# A minibinder for the Rhabditophanes ML domain protein

A tyrosine, set in a loop between a pair of glutamates and a proline, was the most distinctive residue of this site. Nearby lay a hydrophobic strand flanked by acidic loops. The target was an ML domain-containing protein from Rhabditophanes sp. KR3021, and the binder was a helical protein of 78 residues.

Target sequence: MTSCSNIIFVLAICAITVNCYPERVWSNVHFKNCKSKYEVVKVESTCNYVDDKCIFKHGQSPLLKITFRPNNAALGLTAGVKAKLDSSFVDFTLDNNDACLSGNVRCPLTPGETQQYIQGVNIREEYPNVGVQVNWQLFDNETKEAAVCIVFLGSVEN

Starting binder: GEELIKKLIEEFAEEAKKKGYPPQYKKLFKQKLSEEQYEEFEEIIENFLKENGKKEISFRSFLFMLIMFKEAWNKRNQ

Co-folded model of the target and the binder:
């Protein structure tokens, strides 16, 4: 009796406690469209989003999600990231910039089929505490044109 | 040239020491680059200055670029 009742009760509590642990929280990110060829529907991130800015805390790996709709076929997309610091753009190198392999994009891309690019970035301890303007682009592998181009604000903090 | 990069590293390492920046910044600037690394990083800095229309680079931009360069180099040479 005690064993059967405790087992059922424990399983119910464990299921509740697992569900009580929030997964990543997505915030809508205000962004500027920098002449994307595709329609950009929305930008979201798991960063701490405060005052129209992503707070990137050291030791965290926030996700960026870009929802977009292709207007032409494409074999694949490649990500390019720049950070604007002190009026100058510095390249940020992703571990894997192939959006089909690491970015959740289904390739080849079909016109009109809405997709989500999802990419995480490790905010390493050696990154300086700095406000940044992030320029995130997805380039068509064949034409080299920016299928997606967005700009948003961030800040690297402790 | 390579003398420019060595001079910039020395100047920024001294700035980091004087301003009391976190130890990881001082360590980053003290690490020696190989001859190949100096040549490649010099080209990166020259392109940065040209693309941004700048004659000099700030501490934060240089620090960030050095971090990105070392990360990319290490990944490529795994």
């Amino acid at each position: 009796m005690t064993s059967c009742s405790n087992i059922i009760f424990v399983l119910a509590i464990c299921a509740i406690t697992v569900n009580c642990y929030p997964e990543r929280v997505w915030s809508n990110v205000h962004f500027k469209n920098c002449k994307s060829k595709y329609e950009v529907v929305k930008v979201e991130s798991t960063c701490n989003y405060v005052d129209d800015k992503c707070i990137f805390k050291h030791g965290q790996s926030p996700l960026l999600k870009i929802t977009f709709r292709p207007n032409n076929a494409a074999l694949g997309l490649t990500a390019g990231v720049k950070a604007k610091l002190d009026s100058s753009f510095v390249d940020f190198t992703l571990d894997n910039n192939d959006a089909c392999l690491s970015g959740n994009v289904r390739c080849p891309l079909t016109p009109g089929e809405t997709q989500q690019y999802i990419q995480g970035v490790n905010i390493r301890e050696e990154y300086p505490n700095v406000g940044v303007q992030v320029n995130w682009q997805l380039f068509d592998n064949e034409t080299k044109e920016a299928a997606v181009c967005i700009v948003f604000l961030g800040s690297v903090e402790n | 040239g390579e003398e420019l990069i060595k001079k910039l590293i020395e100047e920024f390492a001294e700035e980091a020491k004087k301003k009391g920046y976190p130890p990881q910044y001082k360590k980053l600037f003290k690490q020696k680059l190989s001859e190949e690394q100096y040549e490649e990083f010099e080209e990166i800095i020259e392109n940065f200055l040209k693309e941004n229309g700048k004659k000099e680079i700030s501490f934060r931009s240089f620090l960030f670029m050095l971090i990105m360069f070392k990360e990319a180099w290490n990944k490529r040479n795994q």

All structures and binding effects described here were inferred by computation, and none was measured.

The binder's helix 4 lay across the target's Tyr127, Pro128 and Val90, with helices 2 and 3 on its flanks. Each mutant of the binder was compared with the parent sequence, meaning the leading design at that point.

## Helix 4 against the tyrosine loop

The first mutant combined lysine 54 to leucine, serine 58 to arginine, arginine 60 to phenylalanine and glutamate 71 to valine. It was far less likely to bind, by the model, which could not place it reliably. Binder Glu71 had formed a salt bridge with target Arg124 and a hydrogen bond with Tyr127. Valine can make neither, although the other mutations may have contributed.

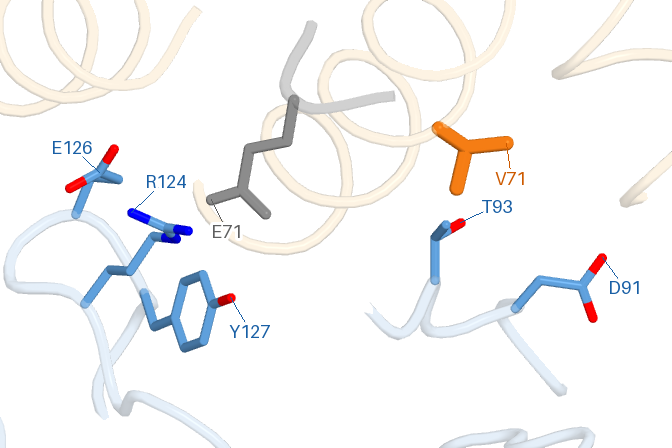
Glutamate 71 to valine near target Arg124 and Tyr127, with the old side chain gray, the new one orange and target residues blue. In every panel, a dashed line is a polar contact in that particular model; the text follows the consensus of the predictions, so the two can differ.

Phenylalanine 64 to histidine, isoleucine 67 to methionine and glutamate 71 to aspartate gave a large predicted loss. Binder Phe64 had nestled among target Ala83, Leu85, Val90 and Pro128, and Ile67 had rested against Glu126 and Tyr127. Aspartate kept the charge at 71, so polar histidine in a hydrophobic patch was the more plausible cause.

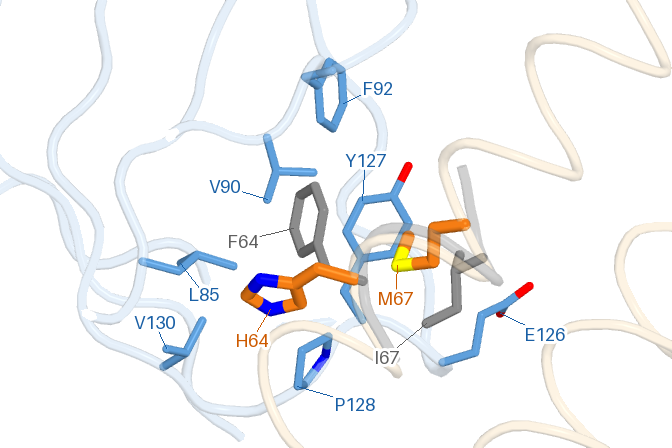
Phenylalanine 64 to histidine and isoleucine 67 to methionine near target Val90, Tyr127 and Pro128.

Lysine 54 to arginine with phenylalanine 64 to asparagine scored far below the parent sequence. Binder Lys54 had only grazed target Asp86, and arginine preserved its charge. Small, polar asparagine probably covered the hydrophobic patch poorly.

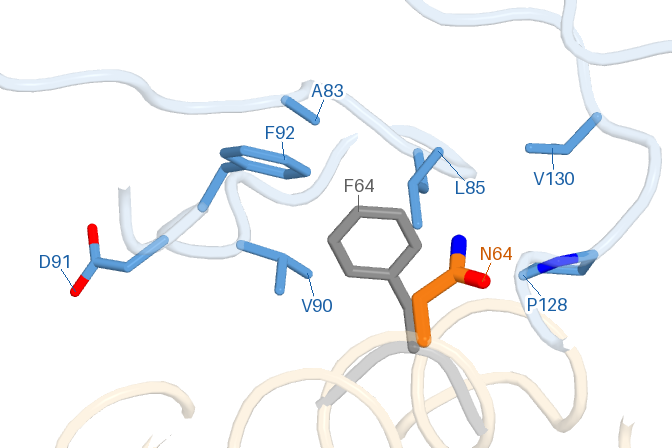
Phenylalanine 64 to asparagine near target Leu85, Val90 and Pro128.

Phenylalanine 48 to tyrosine, isoleucine 67 to lysine and glutamate 71 to arginine were predicted to be very harmful together. Binder Phe48 had leaned on target Ser88, but the clearer concern was charge. Positive side chains at 67 and 71 may have repelled target Arg124.

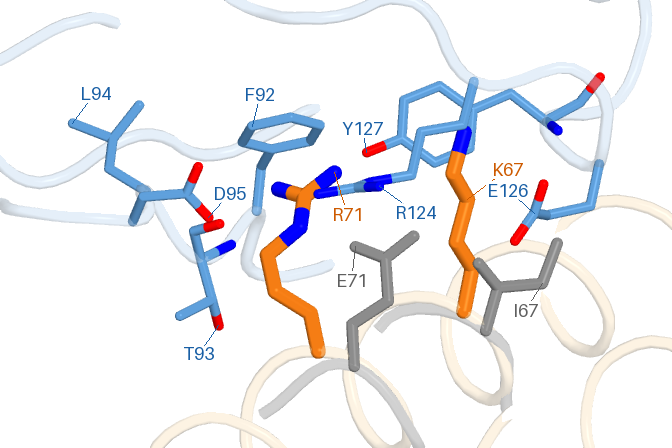
Isoleucine 67 to lysine and glutamate 71 to arginine near target Arg124, Glu126 and Tyr127.

## Around the proline and the hydrophobic strand

Tyrosine 25 to phenylalanine plus lysine 54 to histidine brought a large predicted loss. Binder Tyr25 had touched target Pro128, as phenylalanine could have, and Lys54 was peripheral. The contacts did not explain this result.

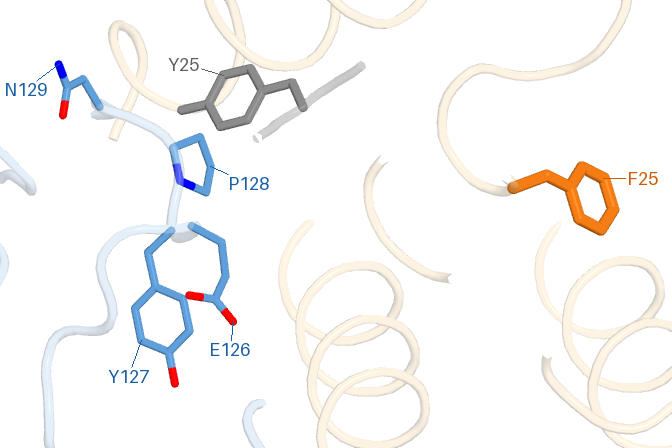
Tyrosine 25 to phenylalanine near target Glu126 and Pro128.

The next mutant carried tyrosine 25 to phenylalanine, serine 61 to aspartate, phenylalanine 64 to leucine and methionine 65 to leucine. It scored far below the parent sequence. Binder Phe64 and Met65 had both covered target Val90, and leucines may have fitted there less well. Aspartate also put a negative charge where binder Ser61 had brushed target Asp86.

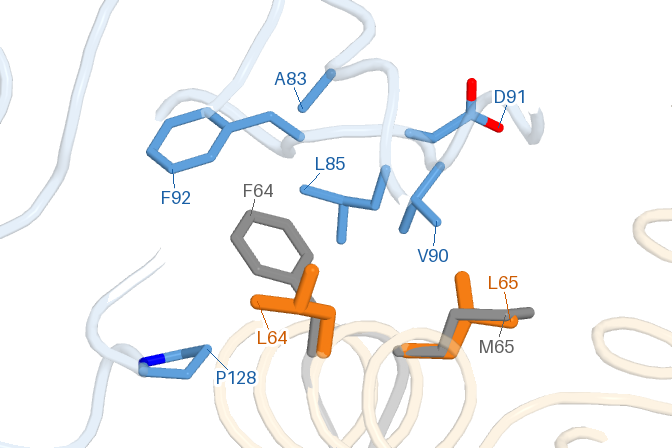
Phenylalanine 64 to leucine and methionine 65 to leucine near target Leu85, Val90 and Phe92.

With asparagine 52 to serine, glutamate 71 to lysine and alanine 72 to valine, binding became much less likely, by the model. Binder Asn52 and Ala72 had made only marginal contacts, so reversing the charge opposite target Arg124 was again the main suspect.

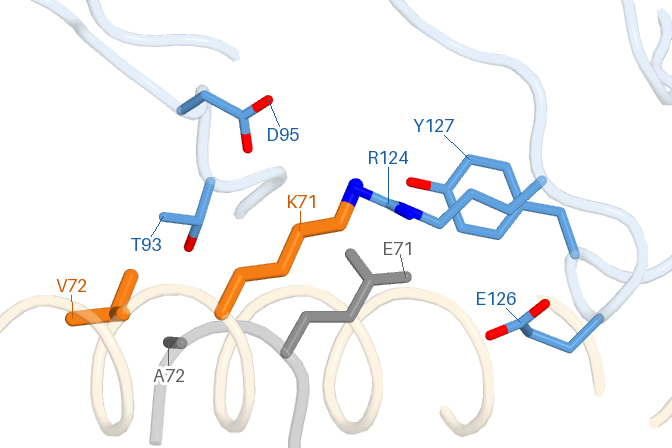
Glutamate 71 to lysine and alanine 72 to valine near target Thr93 and Arg124.

Isoleucine 67 to serine, methionine 68 to tyrosine and lysine 75 to valine were predicted to be strongly harmful. Binder Ile67 and Met68 had both lain against target Tyr127, where serine offered less surface and tyrosine may have been too bulky. Valine could not keep binder Lys75's hydrogen bond to the backbone of target Asp95.

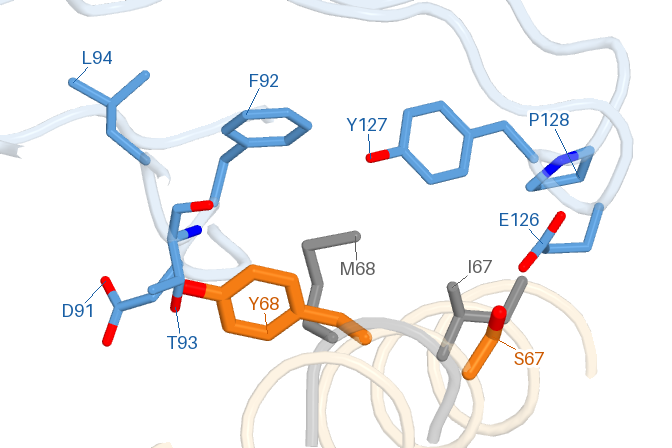
Isoleucine 67 to serine and methionine 68 to tyrosine near target Phe92 and Tyr127.

Tyrosine 25 to serine, serine 58 to valine, methionine 65 to tyrosine and isoleucine 67 to valine scored far below the parent sequence. The binder gave up its ring beside target Pro128 and acquired a possibly crowded one beside Val90. No single mutation could be blamed.

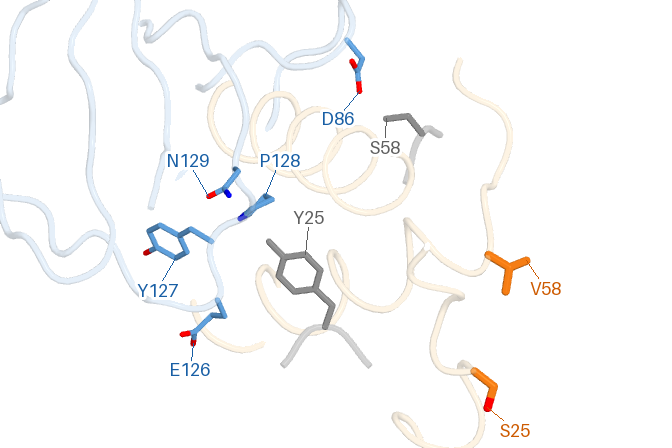
Tyrosine 25 to serine and serine 58 to valine near target Asp86 and Pro128.

## The ends of helix 4 and the target backbone

Lysine 54 to leucine, phenylalanine 59 to leucine and arginine 60 to alanine produced a large predicted loss. None of these binder residues had held the target firmly, so the contacts offered little explanation. Like all the preceding mutants, this one had no dependable modelled complex and was dropped.

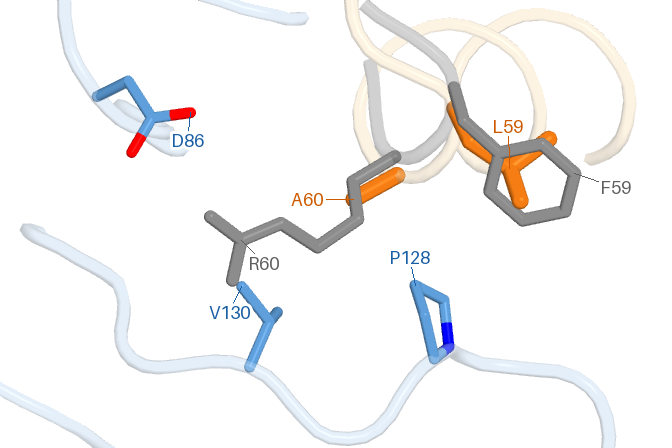
Phenylalanine 59 to leucine and arginine 60 to alanine near target Asp86, Pro128 and Val130.

Tyrosine 25 to threonine, arginine 60 to lysine, methionine 65 to alanine and glutamate 71 to aspartate produced a predicted gain, and the mutant became the parent sequence. Where arginine had made no lasting contact, binder Lys60 lay along target Pro128 and Val130 and hydrogen-bonded to the Asn129 backbone. Binder Thr25 traded the Pro128 contact for a hydrogen bond to the target's Glu126 backbone.

Binder Asp71 kept the Arg124 salt bridge and was no longer close to the target's negative Glu126, though it lost contact with Tyr127. Binder Ala65 hardly reached target Val90. The new backbone bonds and reduced repulsion may together have outweighed those losses.

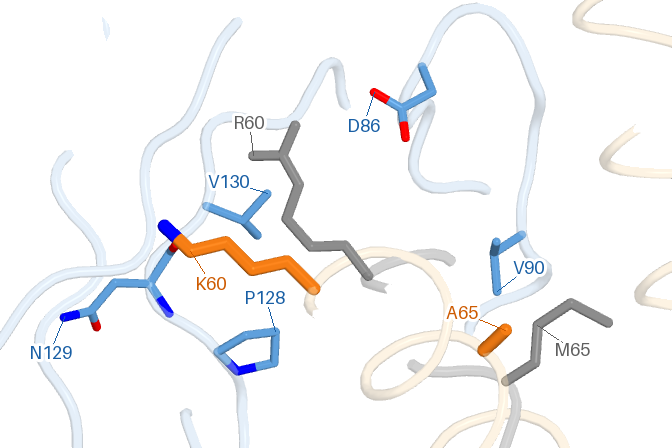
Arginine 60 to lysine and methionine 65 to alanine near target Val90, Pro128, Asn129 and Val130.

Asparagine 47 to lysine, methionine 68 to glutamine and alanine 72 to glutamine were predicted to be helpful, and all were carried forward. Binder position 47, previously out of steady contact, formed a salt bridge with target Asp91. Binder Gln68 gave up methionine's contacts with target Val90 and Asp91, stayed against Phe92, and hydrogen-bonded to Tyr127 and the Thr93 backbone. Glutamine resembles methionine in length, but its amide probably suited this partly polar spot better. Binder Gln72 settled against target Thr93, which alanine had only skimmed.

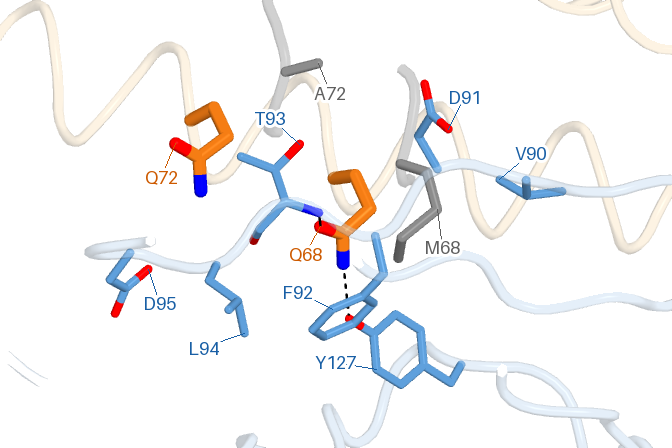
Methionine 68 to glutamine and alanine 72 to glutamine near target Phe92, Thr93 and Tyr127.

Glutamine 24 to glutamate with isoleucine 67 to valine scored above the parent sequence and replaced it. Binder Val67 retained isoleucine's contacts with target Arg124, Glu126 and Tyr127, while Glu24 touched Glu126 but no longer Glu125. Those contacts did not explain the gain. The smaller valine perhaps let the helix settle, since binder Gln68 now rested on target Tyr127 and Gln72 hydrogen-bonded to Asp95.

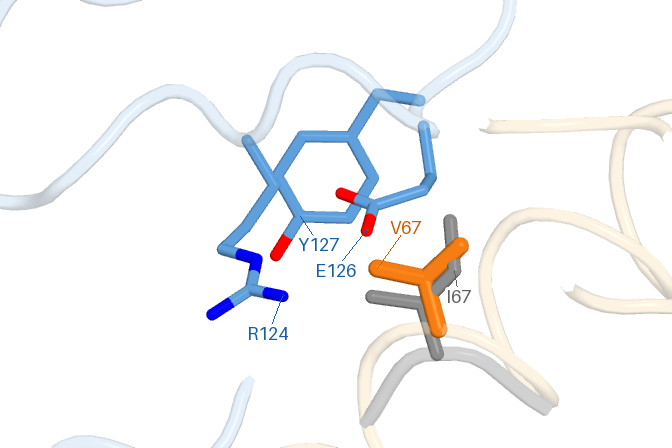
Isoleucine 67 to valine near target Arg124, Glu126 and Tyr127.

## The centre and rim of the binding face

Glutamate 24 to isoleucine, lysine 60 to glutamine, phenylalanine 64 to tryptophan and aspartate 71 to leucine were predicted to be very harmful. Binder Phe64, by now against target Val90, Phe92 and Tyr127, may have had no room to grow. Leucine ruled out the salt bridge to target Arg124, and glutamine may not have reproduced lysine's reach to Asn129.

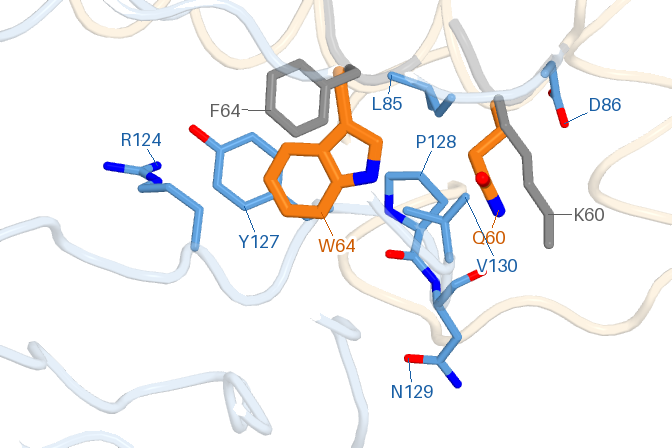
Lysine 60 to glutamine and phenylalanine 64 to tryptophan near target Tyr127, Pro128 and Asn129.

Serine 61 to arginine with leucine 63 to glutamine was much less likely to bind, by the model. Binder Leu63 had given target Pro128 a nonpolar partner, which glutamine probably replaced poorly. Arginine may also have crowded target Leu85, Asp86, Ser88 and Val90, which serine had just cleared.

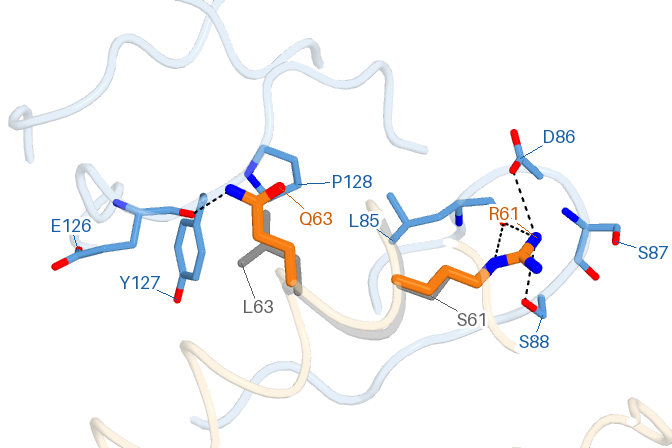
Serine 61 to arginine and leucine 63 to glutamine near target Leu85, Asp86 and Pro128.

Proline 22 to serine and isoleucine 45 to valine led to a large predicted loss. Neither binder residue had steadily touched the target, so any effect may have come through the binder's own fold. As with the previous two mutants, no reliable complex emerged, and the parent sequence stood.

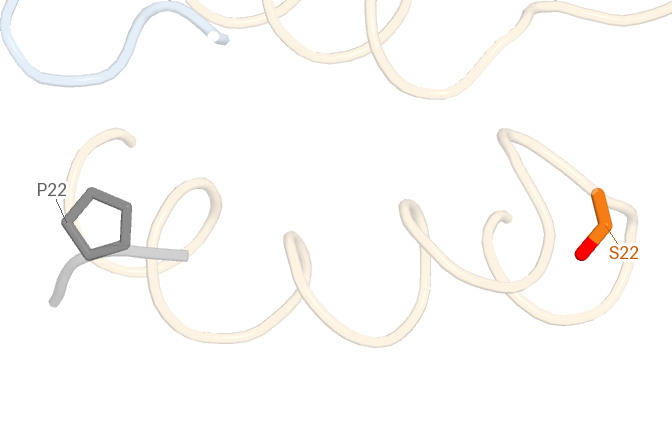
Proline 22 to serine, with no target residue close enough to be drawn.

## What the target wants

The best design was the mutant that added glutamine 24 to glutamate and isoleucine 67 to valine. It scored far above the start and had a confidently predicted interface.

Final binder: GEELIKKLIEEFAEEAKKKGYPPETKKLFKQKLSEEQYEEFEEIIEKFLKENGKKEISFKSFLFALVQFKDQWNKRNQ

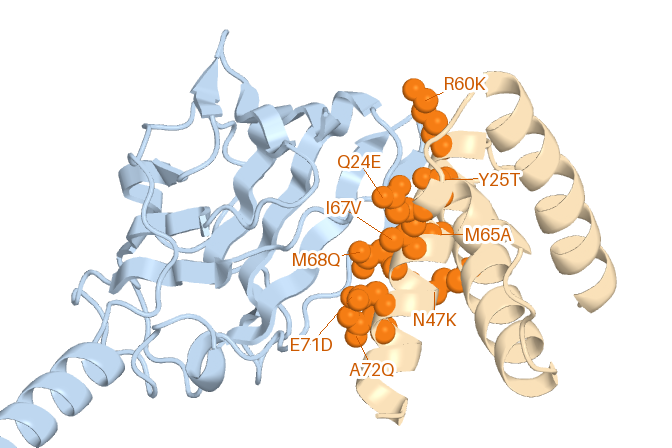
The final complex, with the target pale blue, the binder pale orange and side chains that differ from the start as orange spheres.

The predictions favored a nonpolar centre on helix 4: Phe64 against target Val90, Phe92 and Tyr127, Leu63 against Pro128, and compact Val67 along the tyrosine loop. Binder Phe48 extended this cover over the strand. Around that centre they favored hydrogen bonds to the target backbone from binder Thr25, Asn52, Lys54, Lys60 and Gln68, and to target Asp95 from Gln72. Charges were paired, with binder Asp71 facing target Arg124, Lys47 facing Asp91, Glu51 facing Lys82 and Lys75 facing Asp95.

The predictions argued against replacing binder Phe64, removing the acid at 71, or adding bulk at 61, 65 or 68. These remained inferences, because mutations always came in groups. Indeed, Asp71 and Val67 each appeared in a poorly scoring mutant as well as in the best design.